# Fitting a minibinder to a cupin barrel

A tyrosine on one of the target's strands is the landmark of this site, with a glycine and two acidic residues close by and a basic tail completing the surface. The target is a Cupin 2 conserved barrel domain-containing protein, or possibly one domain of it, and the binder is an 88-residue helical miniprotein. All structures and binding effects here are model predictions, not experimental findings.

Target: MKKYSLQKMTRGWFIGDFSPACLKTKAAEAGVKLYKKGDYEEAHFHKVATEVTAIISGKAKVNGRRYGAGDILVIEPGECADFLALEDVRTVVIKIPGAPNDKFIKEGPGNAEHCNPHGGKRKPLPRRRL

Starting binder: MKTIPELAEEYAYTLRELLIANTKFKKAQAETGKYSPAKVEKVRSTYARLHDLSVAAQDRVAAGKGTEADRRAMLALMDESEALIAYM

Computed backbone of the complex, before any changes:
Amino acid sequence: MKKYSLQKMTRGWFIGDFSPACLKTKAAEAGVKLYKKGDYEEAHFHKVATEVTAIISGKAKVNGRRYGAGDILVIEPGECADFLALEDVRTVVIKIPGAPNDKFIKEGPGNAEHCNPHGGKRKPLPRRRL
Amino acid sequence: MKTIPELAEEYAYTLRELLIANTKFKKAQAETGKYSPAKVEKVRSTYARLHDLSVAAQDRVAAGKGTEADRRAMLALMDESEALIAYM
Repeated sequence: MKKYSLQKMTRGWFIGDFSPACLKTKAAEAGVKLYKKGDYEEAHFHKVATEVTAIISGKAKVNGRRYGAGDILVIEPGECADFLALEDVRTVVIKIPGAPNDKFIKEGPGNAEHCNPHGGKRKPLPRRRL
Repeated sequence: MKTIPELAEEYAYTLRELLIANTKFKKAQAETGKYSPAKVEKVRSTYARLHDLSVAAQDRVAAGKGTEADRRAMLALMDESEALIAYM
């Protein structure tokens, strides 16, 4: 049996095809993510992997909806999701299969508009009656 | 004047921009350390206050319970958020 420490992993990722890793594999990626209140991950999607995110503690807003401890989100390939920590949050994340460079930022119309209320469009202009 | 729904849309856009800007600011500071301690603390504390106020305001408007007080709060939060983004 070998012991590892989460704090020595890069951004909490401890299984996958990267270094450091407790188990190198292309079959999956697994990590523990620690968020501080107000931390935000911009809307993104994966082309290949299904992501499963379990919220262990805290509250978060994902695509405008609130989730808390005990909630598990399954994010399919091509599905856009952001993440806002409403308080300190801990999650476990599993991605299957493990796919390097599989994270993409999506702008514009289509399914990505759920994750970006303005769809990457121009900032609404303030208007006044003259 | 813009309606409460129109202001809520504009506010949601400004909030998203603030969230993104804060993430980029924190990343730049972690990677380079280029900002003074005073600037880092001002950004942190102002962002924390605006984040809390914005979540509360957004929830009330999303429930369809927007009031004139919410209109004033959204206008003030948009102005303060834009100022903080520019300060970063």

Initially, binder helix 1 lays Leu19 and Ile20 against that tyrosine, target Tyr40, while helix 2 runs past target Gly38, Leu84 and Leu86. Each variant carries substitutions in the binder and is compared with the parent, the best design so far.

1. Problem: Does E9K+Y13A+Q58L make the binder–target association less stable? Solution: Yes, it is predicted to be far less stable. In helix 1, Glu9 has no steady contact, but Tyr13 rests on target Lys123 and Pro124. In helix 2, Gln58 hydrogen-bonds to target Lys61. The variant removes the ring and the hydrogen-bonding group while adding positive charge near a basic tail. It cannot be placed reliably on the target, and no single substitution can be blamed.

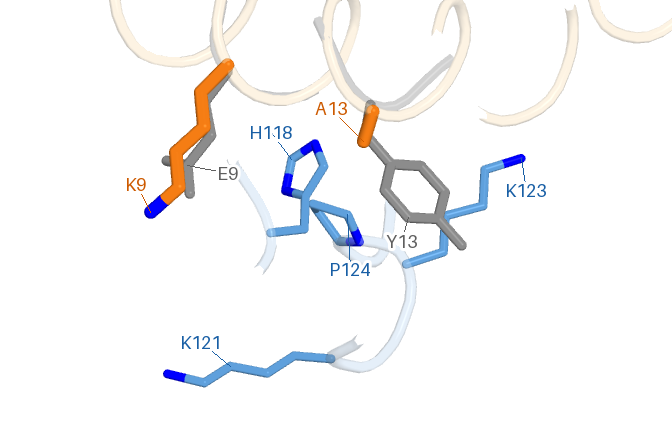
Y13A and E9K laid onto the parent's pose near target Lys123 and Pro124, with old side chains gray, new ones orange and target residues blue. The close-ups each come from a single predicted structure, whose polar contacts are dashed; only those that persist from model to model count as bonds in the text.

2. Problem: Does H51F leave binding unchanged? Solution: No, predicted binding goes up sharply. His51 in helix 2 touches target Gly38 and Leu84, and phenylalanine keeps both while reaching Lys37 and Leu86. A larger, nonpolar ring probably suits this patch of leucines and exposed backbone better. Binder Glu10 also gains a salt bridge to target Arg127. This variant becomes the parent.

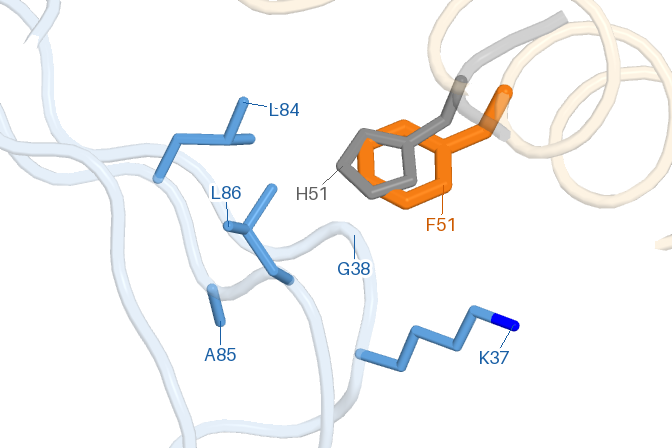
H51F beside target Lys37, Gly38, Leu84 and Leu86.

3. Problem: Does R16Y retain, exceed or fall short of the parent's binding? Solution: It roughly retains it in the prediction. Arg16 in helix 1 only grazes target Tyr40 and His118, whereas tyrosine settles against both and against Pro117. Binder Glu10, however, loses its salt bridge to target Arg127, which may offset the added packing. The parent stays.

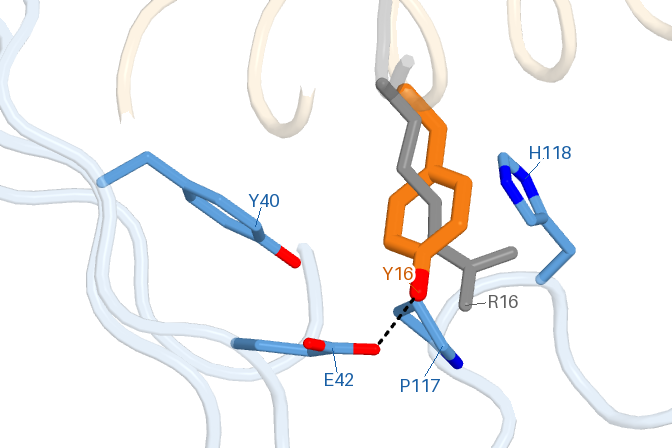
R16Y near target Tyr40, Pro117 and His118.

4. Problem: Is E10D+I20Y worth pursuing for binding? Solution: No, it is predicted to bind far worse. In helix 1, the shorter Asp10 gives up target Pro124 and the Arg127 salt bridge, touching Pro126 instead. Tyr20 keeps the isoleucine's contacts with target Tyr40 and Glu42 and adds Arg122. The binder shifts, and its Met78 and Asp79 also lose Arg127. A weakened hold on the tail is a plausible cause, though either substitution could be responsible.

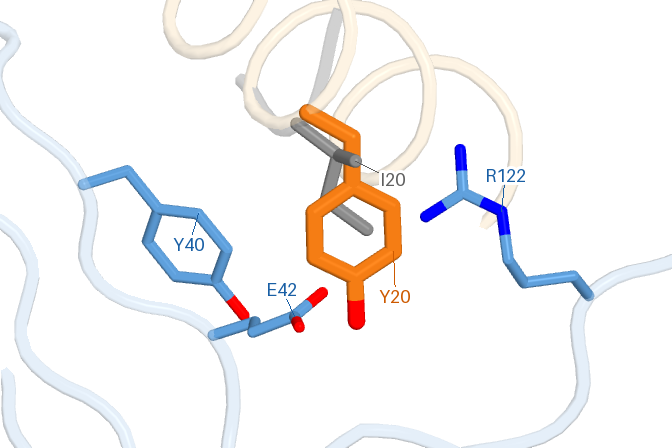
I20Y with target Tyr40, Glu42 and Arg122.

5. Problem: How does I20D+E82Y alter the way the binder recognises the target? Solution: Predicted recognition worsens greatly. Aspartate replaces the nonpolar Ile20, which lies against target Tyr40 and the acidic Glu42. In helix 3, tyrosine removes the charge that pairs binder Glu82 with target Arg127. Both changes look electrostatically unfavorable, but the model finds no dependable binding position in which to examine them.

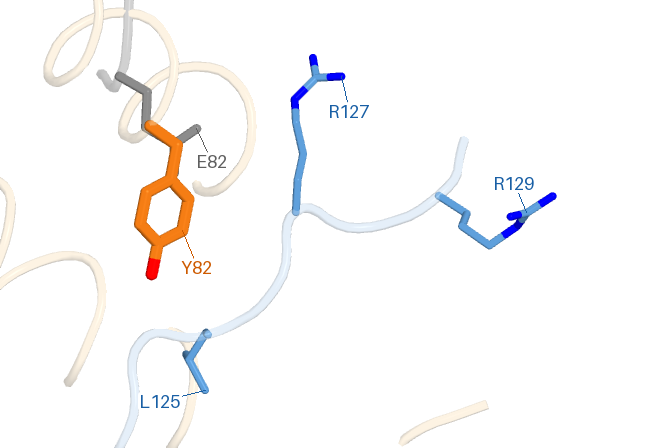
E82Y near target Leu125, Arg127 and Arg129.

6. Problem: Does A57V+A73E+L75I make the association less stable? Solution: No, it is predicted to become more stable. Position 57 in helix 2 and positions 73 and 75 in helix 3 have no steady target contact before or after, so contacts do not explain the gain. An effect on how the helices sit together is possible. All three substitutions pass into the new parent.

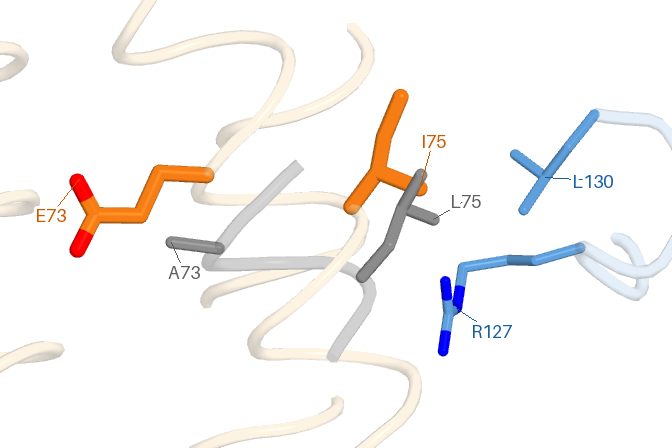
L75I and A73E, with target Arg127 and Leu130.

7. Problem: Does Y13E leave binding unchanged? Solution: Yes, predicted binding is about the same. Helix 1 loses the ring that lies against target Lys123 and Pro124, but the pose shifts and glutamate forms a salt bridge with Arg127. The tail seems to accept charge pairing in exchange for packing, so this tyrosine is replaceable. The parent keeps Tyr13.

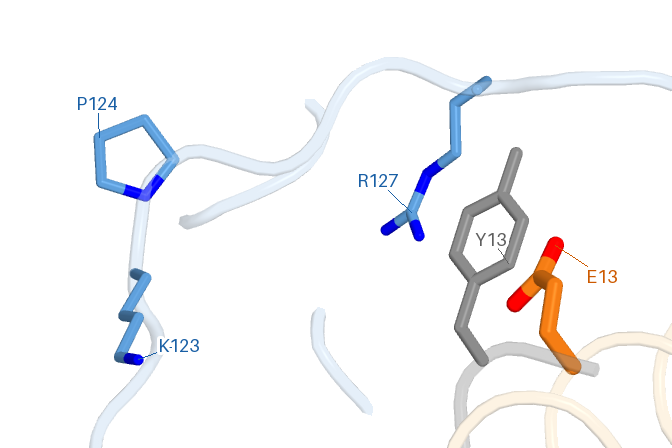
Y13E with target Lys123, Pro124 and Arg127.

8. Problem: Does A12E+V55I retain, exceed or fall short of the parent's binding? Solution: It is predicted to exceed it. Position 12 in helix 1 just brushes target His118 as either residue. In helix 2, Val55 only skims target Arg66 and Leu86, whereas isoleucine, one carbon larger, sits firmly against Leu86. Binder Gln58 also regains its hydrogen bond to target Lys61. Better nonpolar filling is a reasonable explanation, although the substitutions are not separated. Both are carried forward.

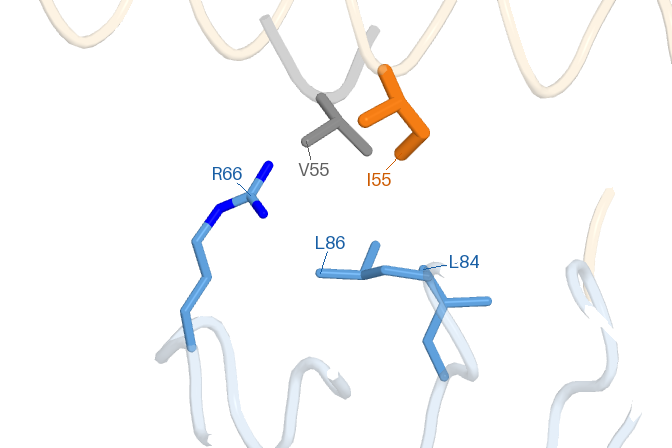
V55I beside target Arg66, Leu84 and Leu86.

9. Problem: Is Y47Q+M78I worth pursuing for binding? Solution: No, predicted binding is far worse. Tyr47 in helix 2 covers target Gly38 and hydrogen-bonds to its backbone, while Met78 in helix 3 has no steady contact in this parent. Glycine leaves room for a flat ring to approach, a role glutamine probably fills poorly. The variant has no trustworthy docked structure, however, and M78I may contribute.

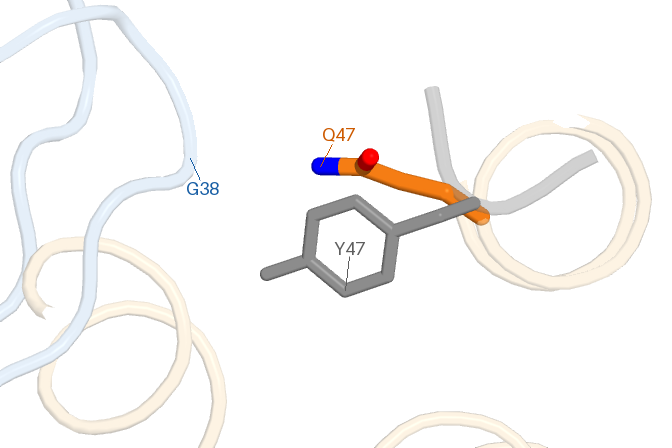
Y47Q laid onto the parent's pose at target Gly38.

10. Problem: How does R16T+I20R alter recognition of the target? Solution: Predicted recognition is essentially unchanged. In helix 1, Thr16 rests on target His118, replacing arginine's light touches on Tyr40, Asn116 and His118. Arg20 keeps the isoleucine's contact with target Tyr40, adds Pro117 and forms a salt bridge with Glu42. Its long stem and positive tip appear to suit these neighbors, but the pair brings no net gain and is not kept.

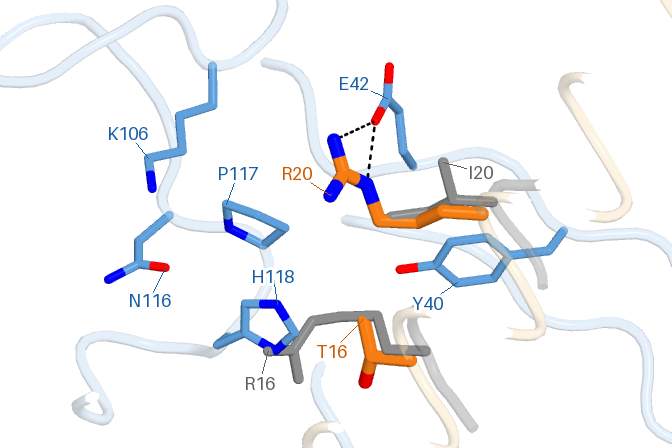
I20R and R16T near target Tyr40, Glu42, Pro117 and His118.

11. Problem: Does I55V+D79M make the association less stable? Solution: Yes, predicted stability falls. Returning to valine in helix 2 reduces a firm contact with target Leu86 to a glancing one. Position 79 in helix 3 has no steady contact as either aspartate or methionine. The result fits a preference for isoleucine at 55, but the lost charge at 79 could also account for it.

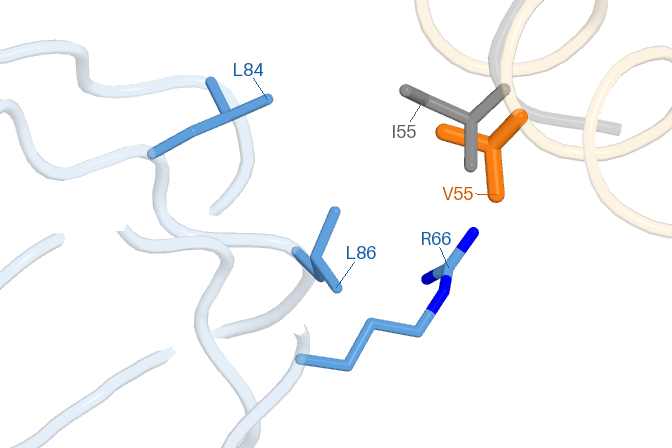
I55V with target Arg66, Leu84 and Leu86.

12. Problem: Does L15F+N22R leave binding unchanged? Solution: Yes, the prediction is about level. In helix 1, position 15 goes from no steady contact to brushing target Leu84. Asn22 only grazes target Gly38, whereas arginine hydrogen-bonds to its backbone and pairs with Asp39. Binder Arg16 engages target Tyr40, Asp82 and His118, while binder Gln58 loses target Lys61. The new polar contacts may only repay the cost of shedding water. The parent stays.

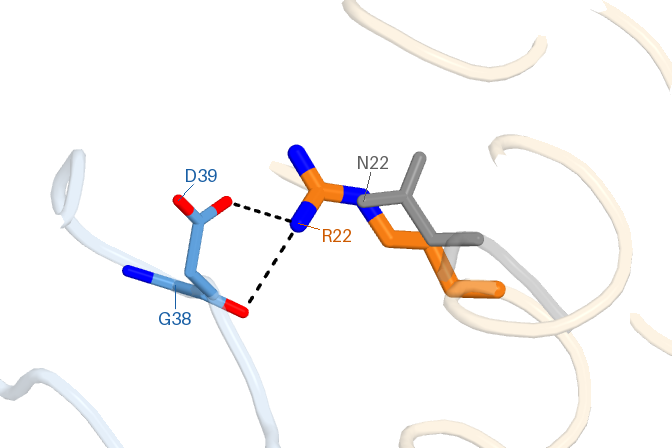
N22R beside target Gly38 and Asp39.

13. Problem: Does I20E+D59Q retain, exceed or fall short of the parent's binding? Solution: It falls far short in the prediction. Glu20 still touches target Tyr40 but puts a negative charge close to Glu42. In helix 2, Gln59 lies against target Arg66 without the salt bridge that aspartate makes. Added repulsion and lost attraction probably combine, in unknown shares.

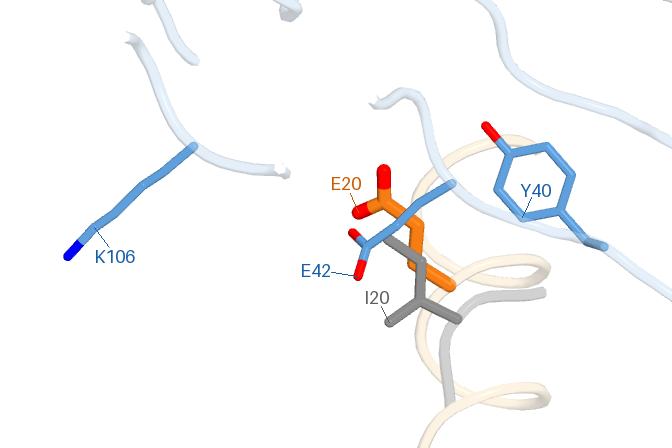
I20E near target Tyr40, Glu42 and Lys106.

14. Problem: Is L19F worth pursuing for binding? Solution: Not for binding, which is predicted to stay about the same. Leucine and phenylalanine at this helix 1 position both nestle against target Tyr40 and Leu84. The ring finds no new partner, suggesting that leucine already covers the available nonpolar surface. Leu19 stays.

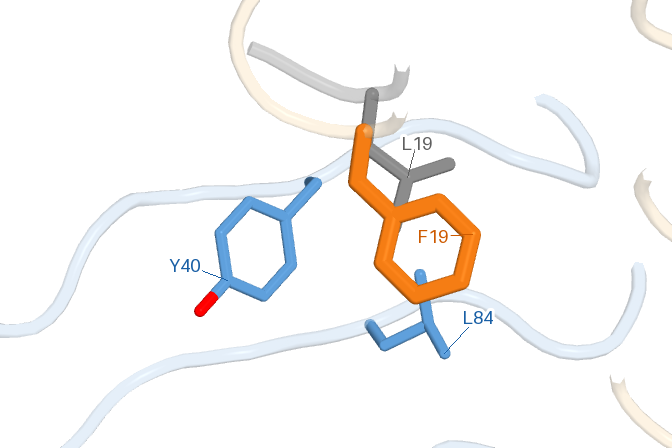
L19F with target Tyr40 and Leu84.

15. Problem: How does Y47R+D59E+E82Q alter recognition of the target? Solution: Recognition is predicted to worsen greatly. The variant removes binder Tyr47's ring from target Gly38, lengthens the acid that pairs with target Arg66, and neutralizes a partner of target Arg127. No reliable complex emerges. Both variants that replace Tyr47 fare badly, which suggests it matters, though neither changes it alone.

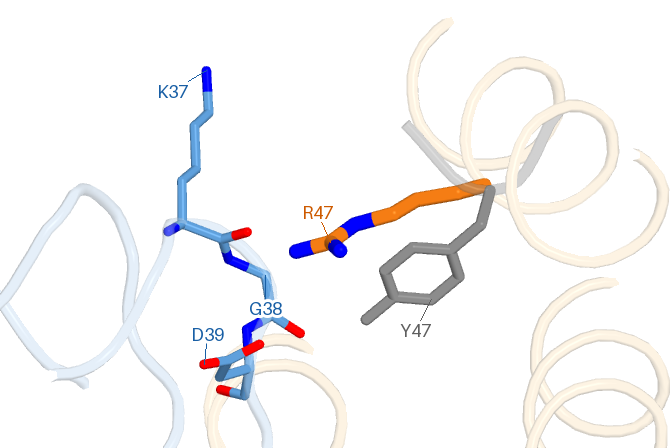
Y47R laid onto the parent's pose near target Lys37, Gly38 and Asp39.

16. Problem: Does R16N make the association less stable? Solution: Yes, the model makes it less stable. Arg16 only skims target Tyr40, Asn116 and His118, while asparagine hydrogen-bonds to Tyr40 and His118 and lies against Pro117 and His118. These closer contacts do not explain the decline. Asparagine is a poor helix former, which might cost helix 1 more than the bonds return.

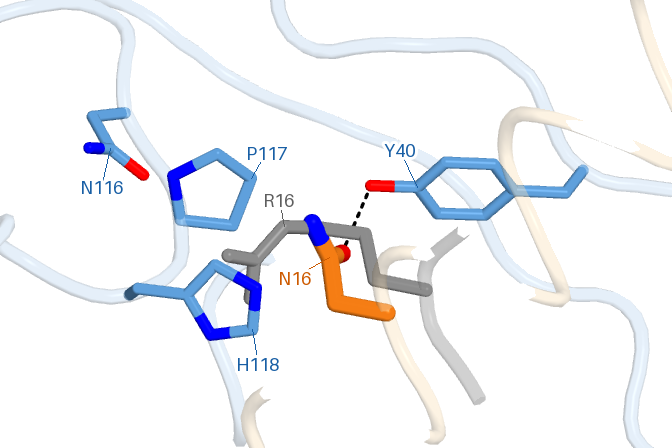
R16N among target Tyr40, Asn116, Pro117 and His118.

17. Problem: Does D79T leave binding unchanged? Solution: No, predicted binding goes down. Neither residue at this helix 3 position makes a steady target contact, so any explanation is indirect. Aspartate may offer longer-range attraction to the arginine-rich tail. That would also fit the decline with I55V+D79M, which removes the same charge.

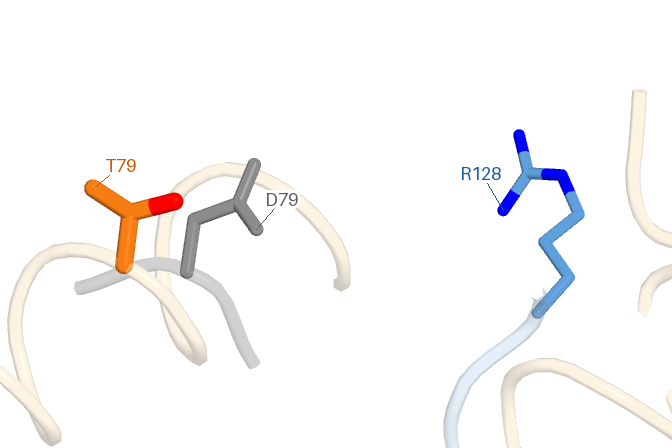
D79T near target Arg128.

18. Problem: Does I75L retain, exceed or fall short of the parent's binding? Solution: It is predicted to fall short. In the current parent, Ile75 of helix 3 rests against target Leu130. Leucine loses that contact and only brushes Arg127. Since the two side chains are isomers, the preference probably comes from shape. This reversal also suggests that L75I contributes to the gain in variant 6.

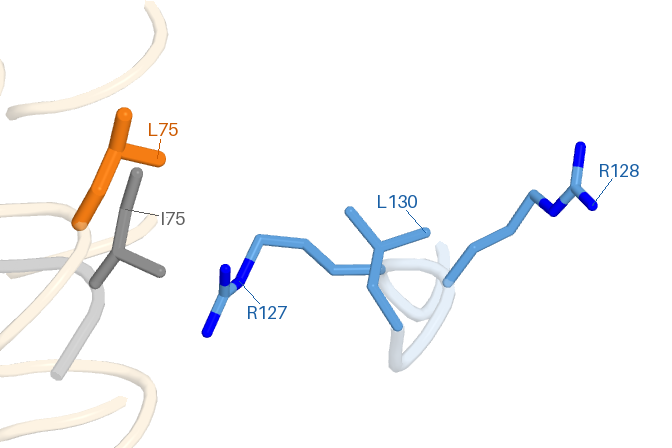
I75L with target Arg127, Arg128 and Leu130.

19. Problem: Is E9Q+F51N+Q58R worth pursuing for binding? Solution: No, it is expected to bind far worse. In the parent, binder Glu9 touches target Pro124, Phe51 covers target Lys37, Gly38, Leu84 and Leu86, and Gln58 hydrogen-bonds to target Lys61. The variant cannot be docked with confidence. Losing the ring is a likely cause given the H51F result, but placing arginine near Lys61 and removing an acid near the tail may also hurt.

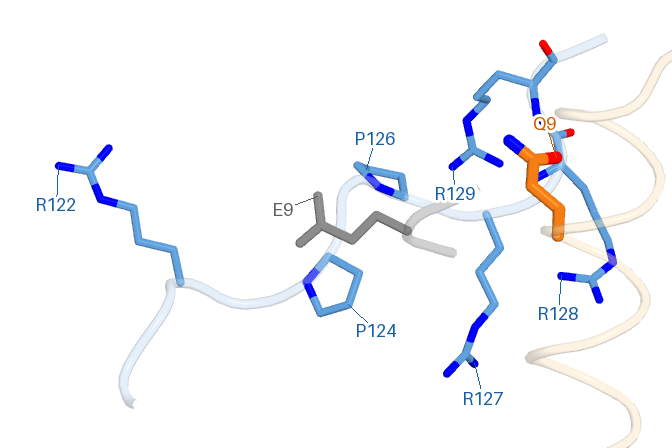
E9Q laid onto the parent's pose near target Arg122, Pro124 and Arg127.

The best design overall is variant 8, which carries A12E+H51F+V55I+A57V+A73E+L75I relative to the start. It is predicted to bind far better than the starting binder, with a confidently modelled interface.

Final binder: MKTIPELAEEYEYTLRELLIANTKFKKAQAETGKYSPAKVEKVRSTYARLFDLSIAVQDRVAAGKGTEADRREMIALMDESEALIAYM

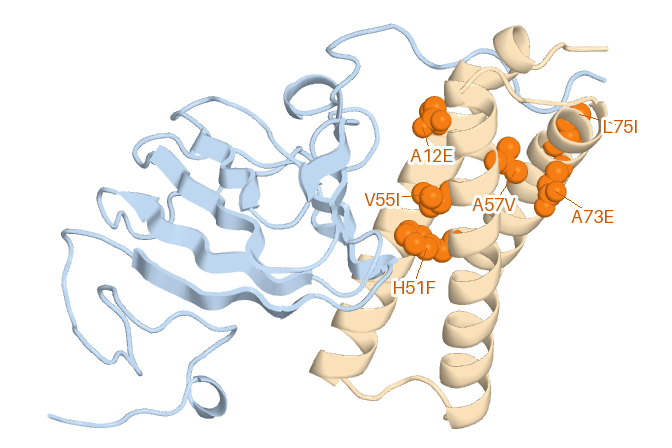
The final complex, with the target pale blue, the binder pale orange and side chains that differ from the start as orange spheres.

The predictions favor nonpolar coverage of the target's strands. The clearest preference is phenylalanine at binder position 51, over target Gly38, Leu84 and Leu86. Isoleucine appears to suit position 55, against target Leu86, and is preferred to leucine at 75, against target Leu130. Target Tyr40 is met by leucine or phenylalanine at 19 and isoleucine at 20, with arginine at 20 tolerated alongside R16T. The backbone of this strand takes hydrogen bonds from binder Thr23 and Tyr47.

Around that core, the favored design matches charges: binder Lys26 with target Asp39, binder Asp52 with target Lys37, binder Asp59 with target Arg66, and binder Glu82 with target Arg127. Binder Gln58 hydrogen-bonds to target Lys61, while binder Glu9, Glu10 and Tyr13 lie along the tail. Asp79 is worth keeping even without a steady contact.

The models disfavor asparagine at 16 and, on evidence from combined substitutions only, an acid at 20 beside target Glu42, loss of the rings at 47 and 51, and removal of the acids at 59 and 82. Extra contacts around positions 16 and 22 bring no predicted gain in these variants, so a busier interface is not necessarily a better one.